# Designing a minibinder against HU

How can a small helical protein cover a surface that mixes oily side chains with charged groups and exposed backbone? Nonpolar groups need close-fitting neighbors, while polar groups need partners to replace the water they lose. That is the problem posed by this site on the DNA-binding protein HU from Bacillota.

Target sequence: MANKQELVDSVAKATGLTKKDATASVDAVFASIEEALKNGEKVQLIGFGNFEVRDRAARKGRNPQTGAEIEIPASKVPAFKPGKALKEAVK

Starting binder, 93 residues: SDADAEVDAKLATLAKKYSKDLQKIMFKGMKKIKKAAKKAKKKGTKKAYKKVENTAEKTMLKMVKQAKKDGVPKLRIIIMLLMFSLMVNILVQ

Every structure here is predicted, and every binding outcome is computed from those models rather than measured.

The site spans a helical stretch of the target from E6 to T15, a strand-and-loop segment from Q44 to F48, and the C-terminal helix and tail from K84 to K91. Substitutions are always in the binder. Each mutant is made from, and compared with, the baseline, meaning the best design so far.

## The target's C-terminal helix

Q: What is the expected affinity change for V64→S + K68→R?

A: An increase, and this mutant becomes the baseline. Both positions lie in binder helix 3. V64 rests against target A85, E88 and A89, whereas serine adds hydrogen bonds to the backbone of target A85 and A89. Arginine keeps lysine's salt bridge to target E88 but moves its backbone hydrogen bond from that residue to target K91. Binder E57 and L61 lose touch with target K84. Better pairing with the backbone may explain the gain, though neither substitution is tested alone.

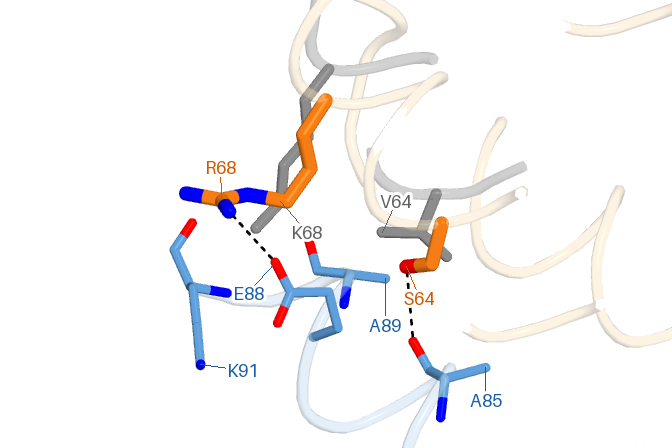
V64→S + K68→R beside target A85, E88, A89 and K91, with old side chains gray, new ones orange and target residues blue. Dashes in these pictures mark polar contacts in a single prediction; only those that persist from model to model count as bonds in the text.

Q: Would R68→T bind the target less well than the baseline?

A: Yes, it is predicted to bind less well, so R68 stays. Arginine lies along target E88, A89 and K91, supplying a salt bridge and a backbone hydrogen bond. Threonine makes no lasting contact, probably because it lacks both the reach and the positive charge.

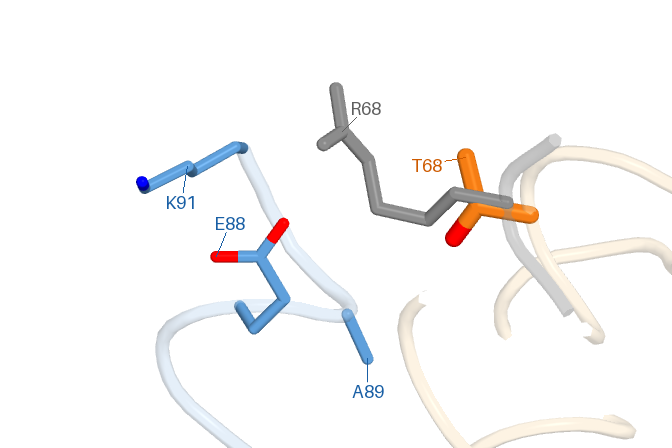
R68→T with target E88, A89 and K91.

Q: I77→M + L81→A would impair recognition of the target. True?

A: True, predicted recognition is greatly impaired, and the baseline stands. In binder helix 4, I77 touches target A89, and L81 sits against target F48 and A85. The mutant cannot be placed reliably, so its contacts are unknown. Alanine may leave a hydrophobic gap, but the flexible methionine could also contribute.

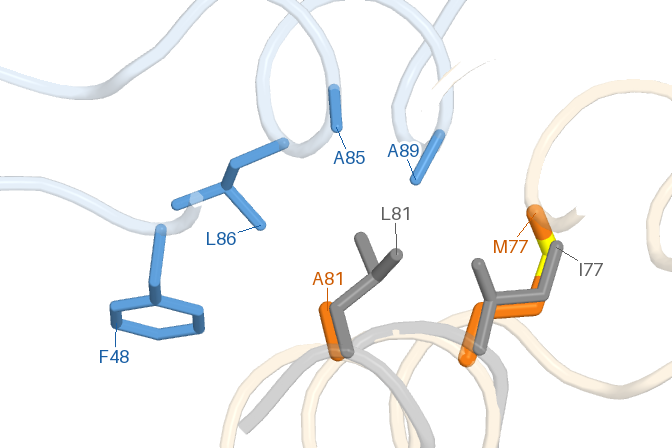
I77→M + L81→A near target F48, A85, L86 and A89.

## The flanks of the site

Q: How does T13→I compare with the baseline?

A: It probably outperforms it, and is carried forward. In binder helix 1, threonine has no consistent target partner, whereas isoleucine settles against target T15. Replacing a hydroxyl with a larger hydrocarbon group plausibly offers a better surface to the methyl group of that target threonine. Some other contacts shift too, and binder R68 loses its hydrogen bond to target K91.

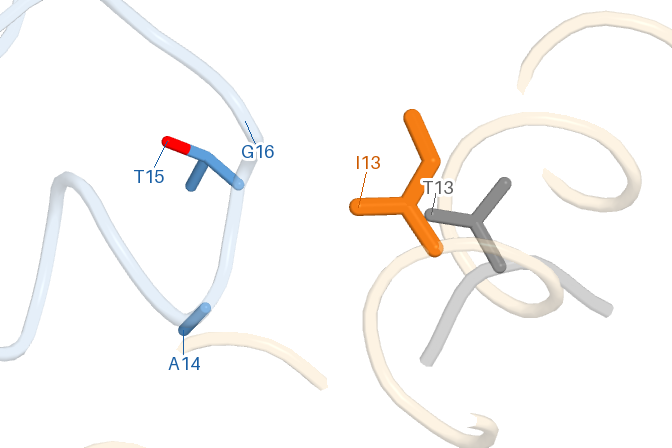
T13→I beside target A14, T15 and G16.

Q: Would R68→K + N89→Q help or hurt the interaction?

A: Neither, according to the prediction, so the baseline is unchanged. Lysine preserves the salt bridge to target E88 and bonds to its backbone, while giving up contact with target K91. In binder helix 4, glutamine does what asparagine does, bonding to the backbone of target Q44 and touching target I46. Conserved chemistry at both positions likely explains the tie.

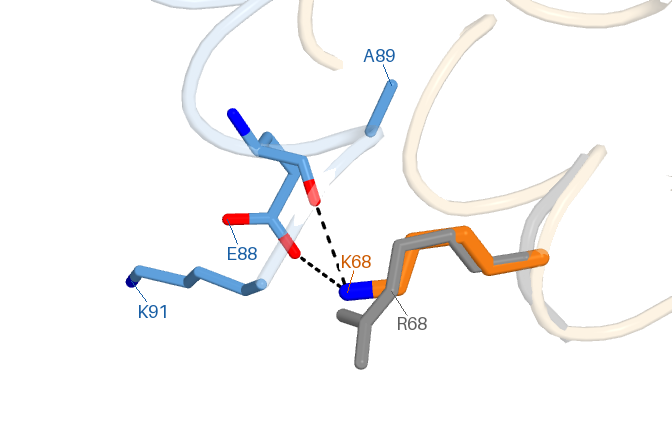
R68→K with target E88, A89 and K91.

Q: What affinity change is expected from R68→Y + S85→P?

A: A large decrease, and the mutant is dropped. No dependable model of the complex emerges. Tyrosine cannot reproduce the salt bridge from binder R68 to target E88. Proline lacks the hydrogen-bond donors of binder S85, which engages the backbone of target L45 and I46, and it may distort helix 4. Either substitution could be responsible.

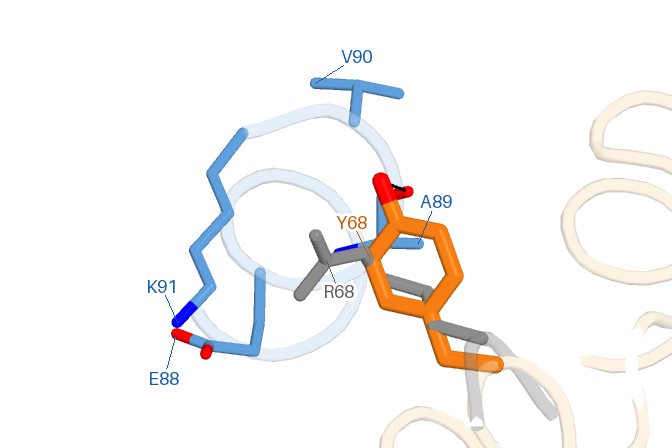
R68→Y near target E88, A89, V90 and K91.

Q: Would D4→E bind less well than the baseline?

A: No, it is predicted to bind about as well, and D4 stays. Neither acid makes a persistent target contact from this spot early in binder helix 1, so an extra methylene group presumably has little to affect.

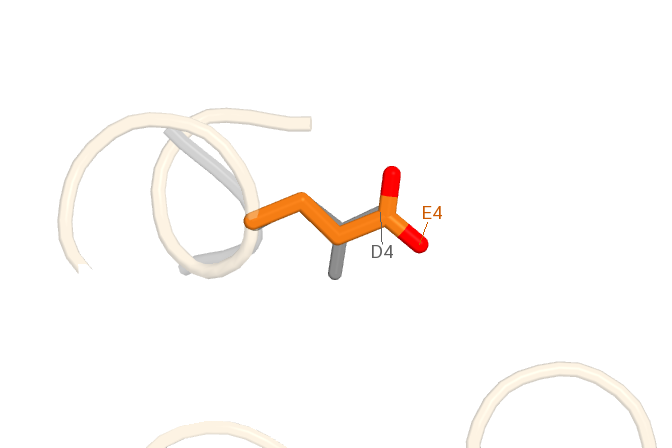
D4→E, with no target residue close enough to be drawn.

Q: K17→Q + I79→V would impair recognition. True?

A: Not true; predicted recognition improves, and both substitutions join the baseline. In binder helix 1, glutamine keeps lysine's contact with target K13 and adds a hydrogen bond to its backbone. It also removes a positive charge beside that target lysine. In helix 4, the smaller valine still touches target S10 and V11 but leaves target L7, which binder L75 now reaches. Binder N89 loosens its hold on target Q44 and I46. Reduced repulsion, the new bond or the repacking could each account for the gain.

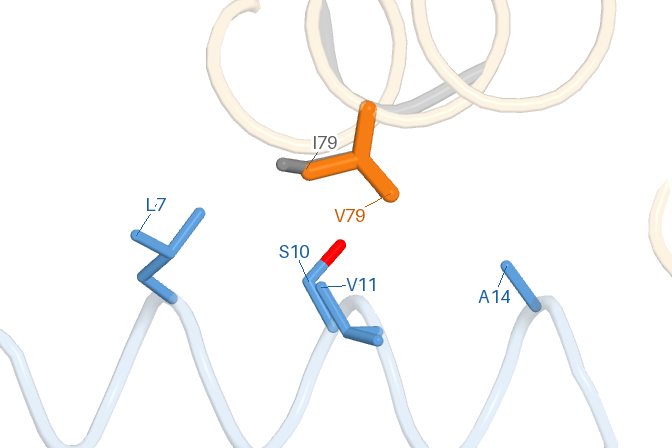
I79→V beside target L7, S10, V11 and A14.

## The target's strand-and-loop segment and the rim

Q: How does E57→D affect the binder relative to the baseline?

A: The mutant probably matches the baseline, which keeps E57. Either acid only grazes target G47 from binder helix 3. Elsewhere, binder N89 bonds to the backbone of target Q44 and I46, while binder M60 leaves target F48 and binder R68 loses its bond to target K91. These shifts may offset one another.

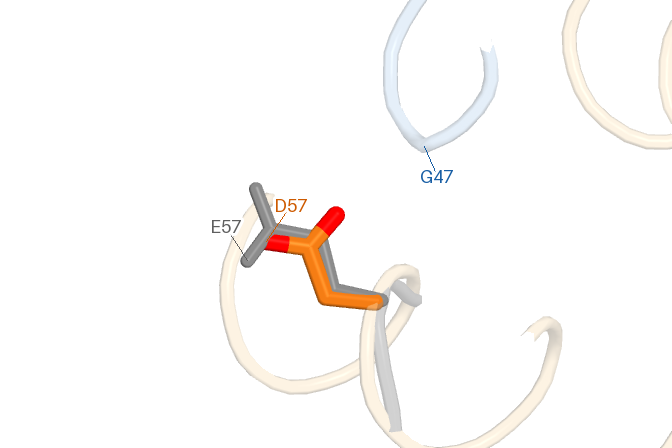
E57→D next to target G47.

Q: Would Q17→L + E53→D help or hurt?

A: Neither, really, in the model, and neither is kept. Leucine trades the backbone hydrogen bond at target K13 for nonpolar contact spanning target K13 and A14. In binder helix 3, the shorter aspartate loses glutamate's hydrogen bond to target Q44 but still touches target I46. The lost bonds may be worth little, or the added packing may compensate.

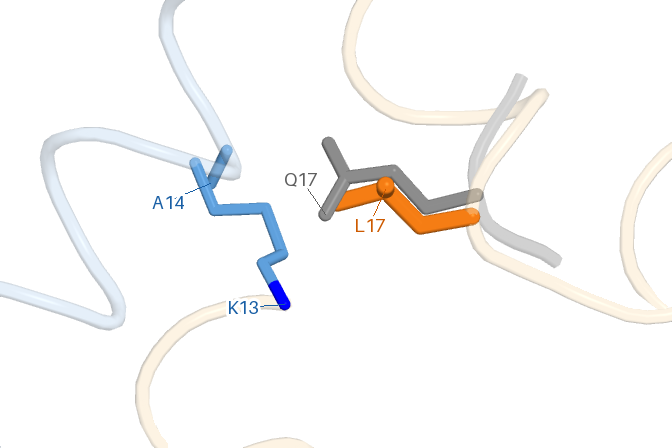
Q17→L with target K13 and A14.

Q: What is the expected affinity change for R68→K + N89→I?

A: None to speak of, so the baseline holds. Lysine again retains the salt bridge to target E88, bonding to that residue's backbone instead of the backbone of target K91. Isoleucine lies against target L45 and I46, which asparagine only brushes in this baseline, while binder K74 loses contact with target V90. The added hydrophobic contact brings no evident net benefit in this pairing.

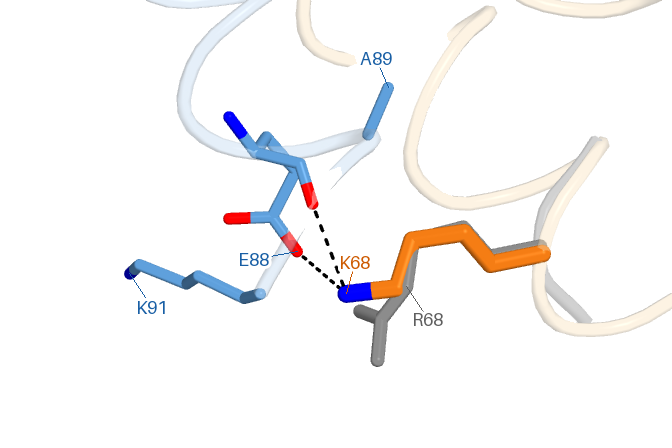
R68→K beside target E88, A89 and K91.

Q: Would Q17→G bind less well than the baseline?

A: No, its computed binding is about the same, and Q17 remains. Glycine gives up both the packing and the backbone hydrogen bond at target K13. That suggests these contacts are dispensable. If binder position 17 contributes to the earlier gain, removal of lysine's charge is a likelier reason than glutamine's bond.

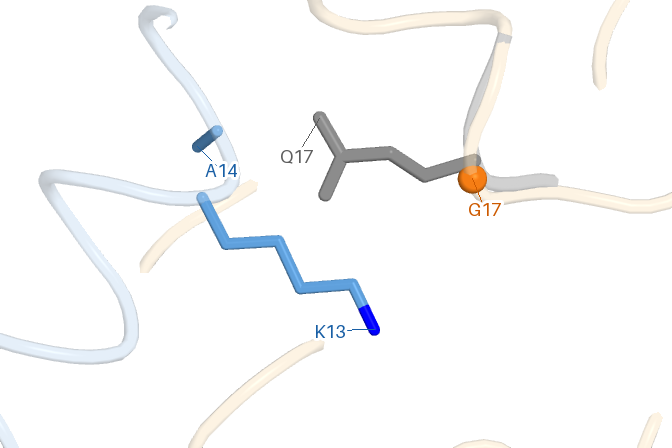
Q17→G near target K13 and A14.

Q: A56→V + S85→T would impair recognition. True?

A: Not true; modelled recognition stays steady, as does the baseline. In binder helix 3, valine presses against target I46, which alanine scarcely reaches. In helix 4, threonine keeps serine's hydrogen bond to the backbone of target I46 and adds contact with target F48. Binder V88 loses target I46, however, so the packing may simply be redistributed.

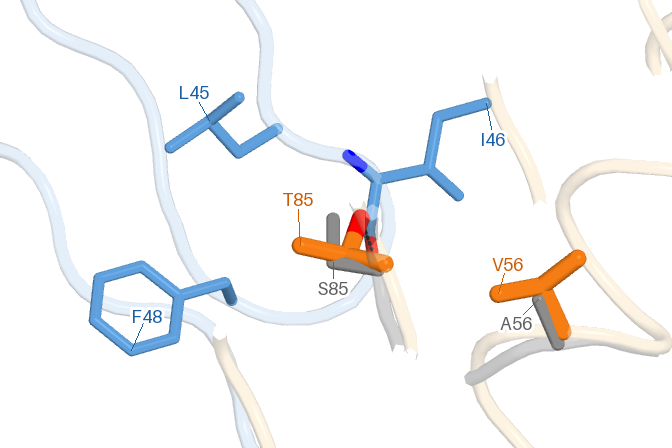
A56→V + S85→T with target L45, I46 and F48.

Q: How does E57→K measure up to the baseline?

A: It probably matches it, and is not adopted. Lysine, like glutamate, only skims target G47. With both shortening and charge reversal tolerated, binder position 57 appears to contribute little to this interface.

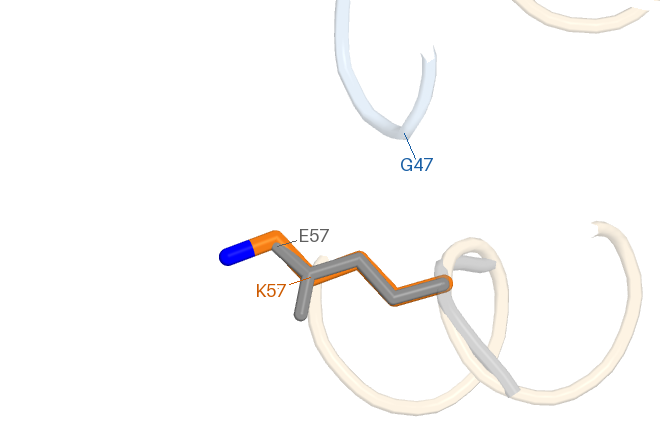
E57→K next to target G47.

## The target's helices and the surface around its F48

Q: Would S64→K + R76→Y help or hurt the interaction?

A: They are predicted to hurt it badly, and are discarded. The mutant has no trustworthy placement on the target. Binder S64 fits close to the backbone of target A85 and A89, where a long, charged lysine may lack room. Tyrosine removes the positive charge of binder R76, in helix 4, from beside target K13, which might seem helpful, but it also introduces a rigid ring. The two effects cannot be separated.

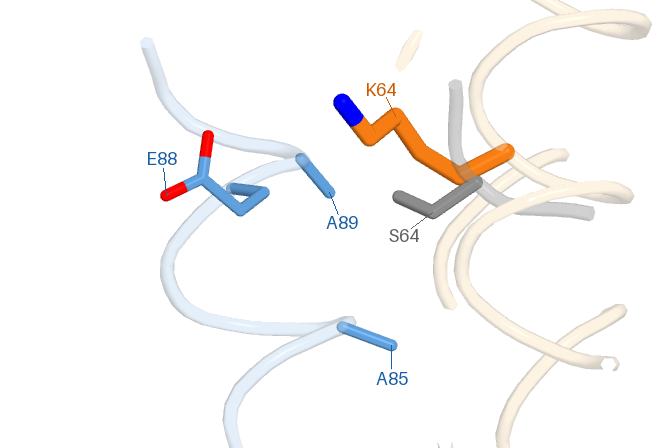
S64→K near target A85, E88 and A89.

Q: What affinity change is expected for L81→W?

A: A large decrease, so L81 stays. Leucine nestles against target F48 and A85, while the tryptophan mutant yields no reliable bound arrangement. This single substitution shows that the position is sensitive. Since tryptophan is also hydrophobic, the likely problem is that its broad ring system does not fit.

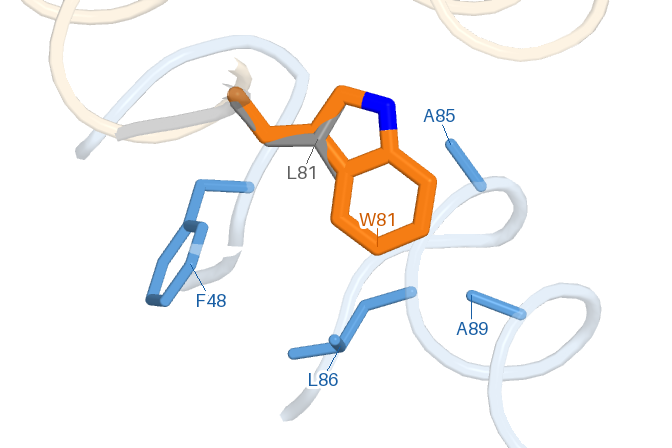
L81→W with target F48, A85, L86 and A89.

Q: Would I13→M + Q17→D bind less well than the baseline?

A: No, about as well by prediction, and the baseline is retained. Methionine keeps isoleucine's contact with target T15 and extends to target G16. Aspartate loses glutamine's hydrogen bond and hardly meets target K13. This fits the idea that binder position 13 accepts different nonpolar side chains and that position 17 is permissive.

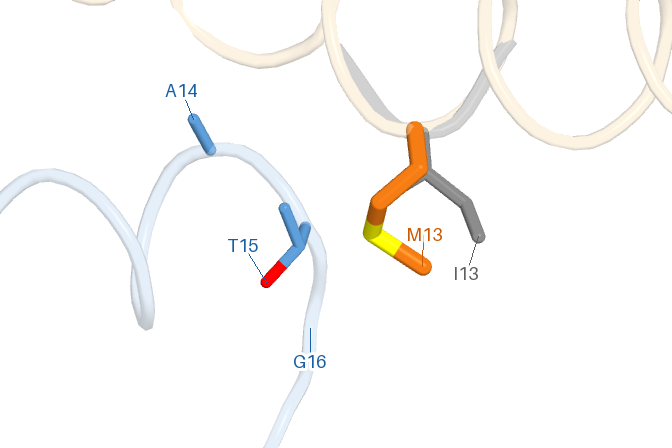
I13→M beside target A14, T15 and G16.

Q: V79→I + L81→A would impair recognition. True?

A: True, predicted recognition suffers greatly, and neither is kept. Isoleucine adds target L7 to valine's contacts with target S10 and V11, while binder L75 loses target L7. Alanine still touches target F48 but no longer reaches target A85, and binder S64 loses its bond to target A89. Because I79 is present in earlier baselines and every mutant at position 81 fares badly, underpacking by alanine is the likelier cause, although it is never tested alone.

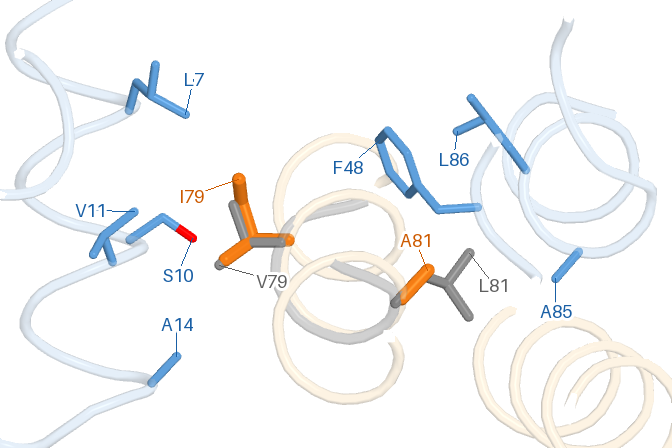
V79→I + L81→A with target L7, S10, V11, A14, F48, A85 and L86.

## The whole interface

The best design carries T13→I + K17→Q + V64→S + K68→R + I79→V. It is predicted to be far better than the starting binder, and its interface is modelled with confidence.

Final sequence: SDADAEVDAKLAILAKQYSKDLQKIMFKGMKKIKKAAKKAKKKGTKKAYKKVENTAEKTMLKMSKQARKDGVPKLRIIVMLLMFSLMVNILVQ

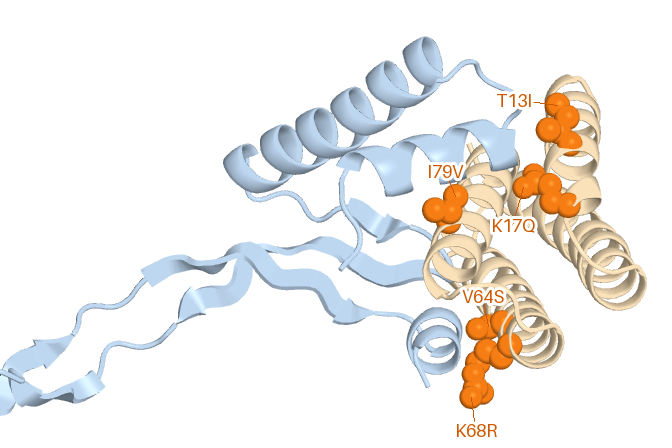
The final complex, with the target pale blue, the binder pale orange and side chains that differ from the start shown as orange spheres.

The predictions favor a closely fitted hydrophobic center, with leucine at binder position 81 against target F48 and A85. Binder M60, I78 and L82 also surround target F48, though their roles are untested. At the target's C-terminal end, they favor a long, positive side chain at binder position 68, arginine or apparently lysine, to pair with target E88. A small hydrogen-bonding serine at binder position 64 also appears suitable, on the evidence of paired substitutions.

Along the target's N-terminal helix, the models prefer a nonpolar side chain at binder position 13, along with the combination of Q17 and V79. Facing the backbone of target I46, binder position 85 accommodates serine or threonine. Binder positions 4, 17, 53, 56, 57 and 89 tolerate the alternatives tried without further gain.

The predictions argue against a short, neutral side chain at binder position 68, and against a much larger or, probably, much smaller one at 81. Lysine at 64 and proline at 85 are also best avoided, although each shares its poor result with a second substitution.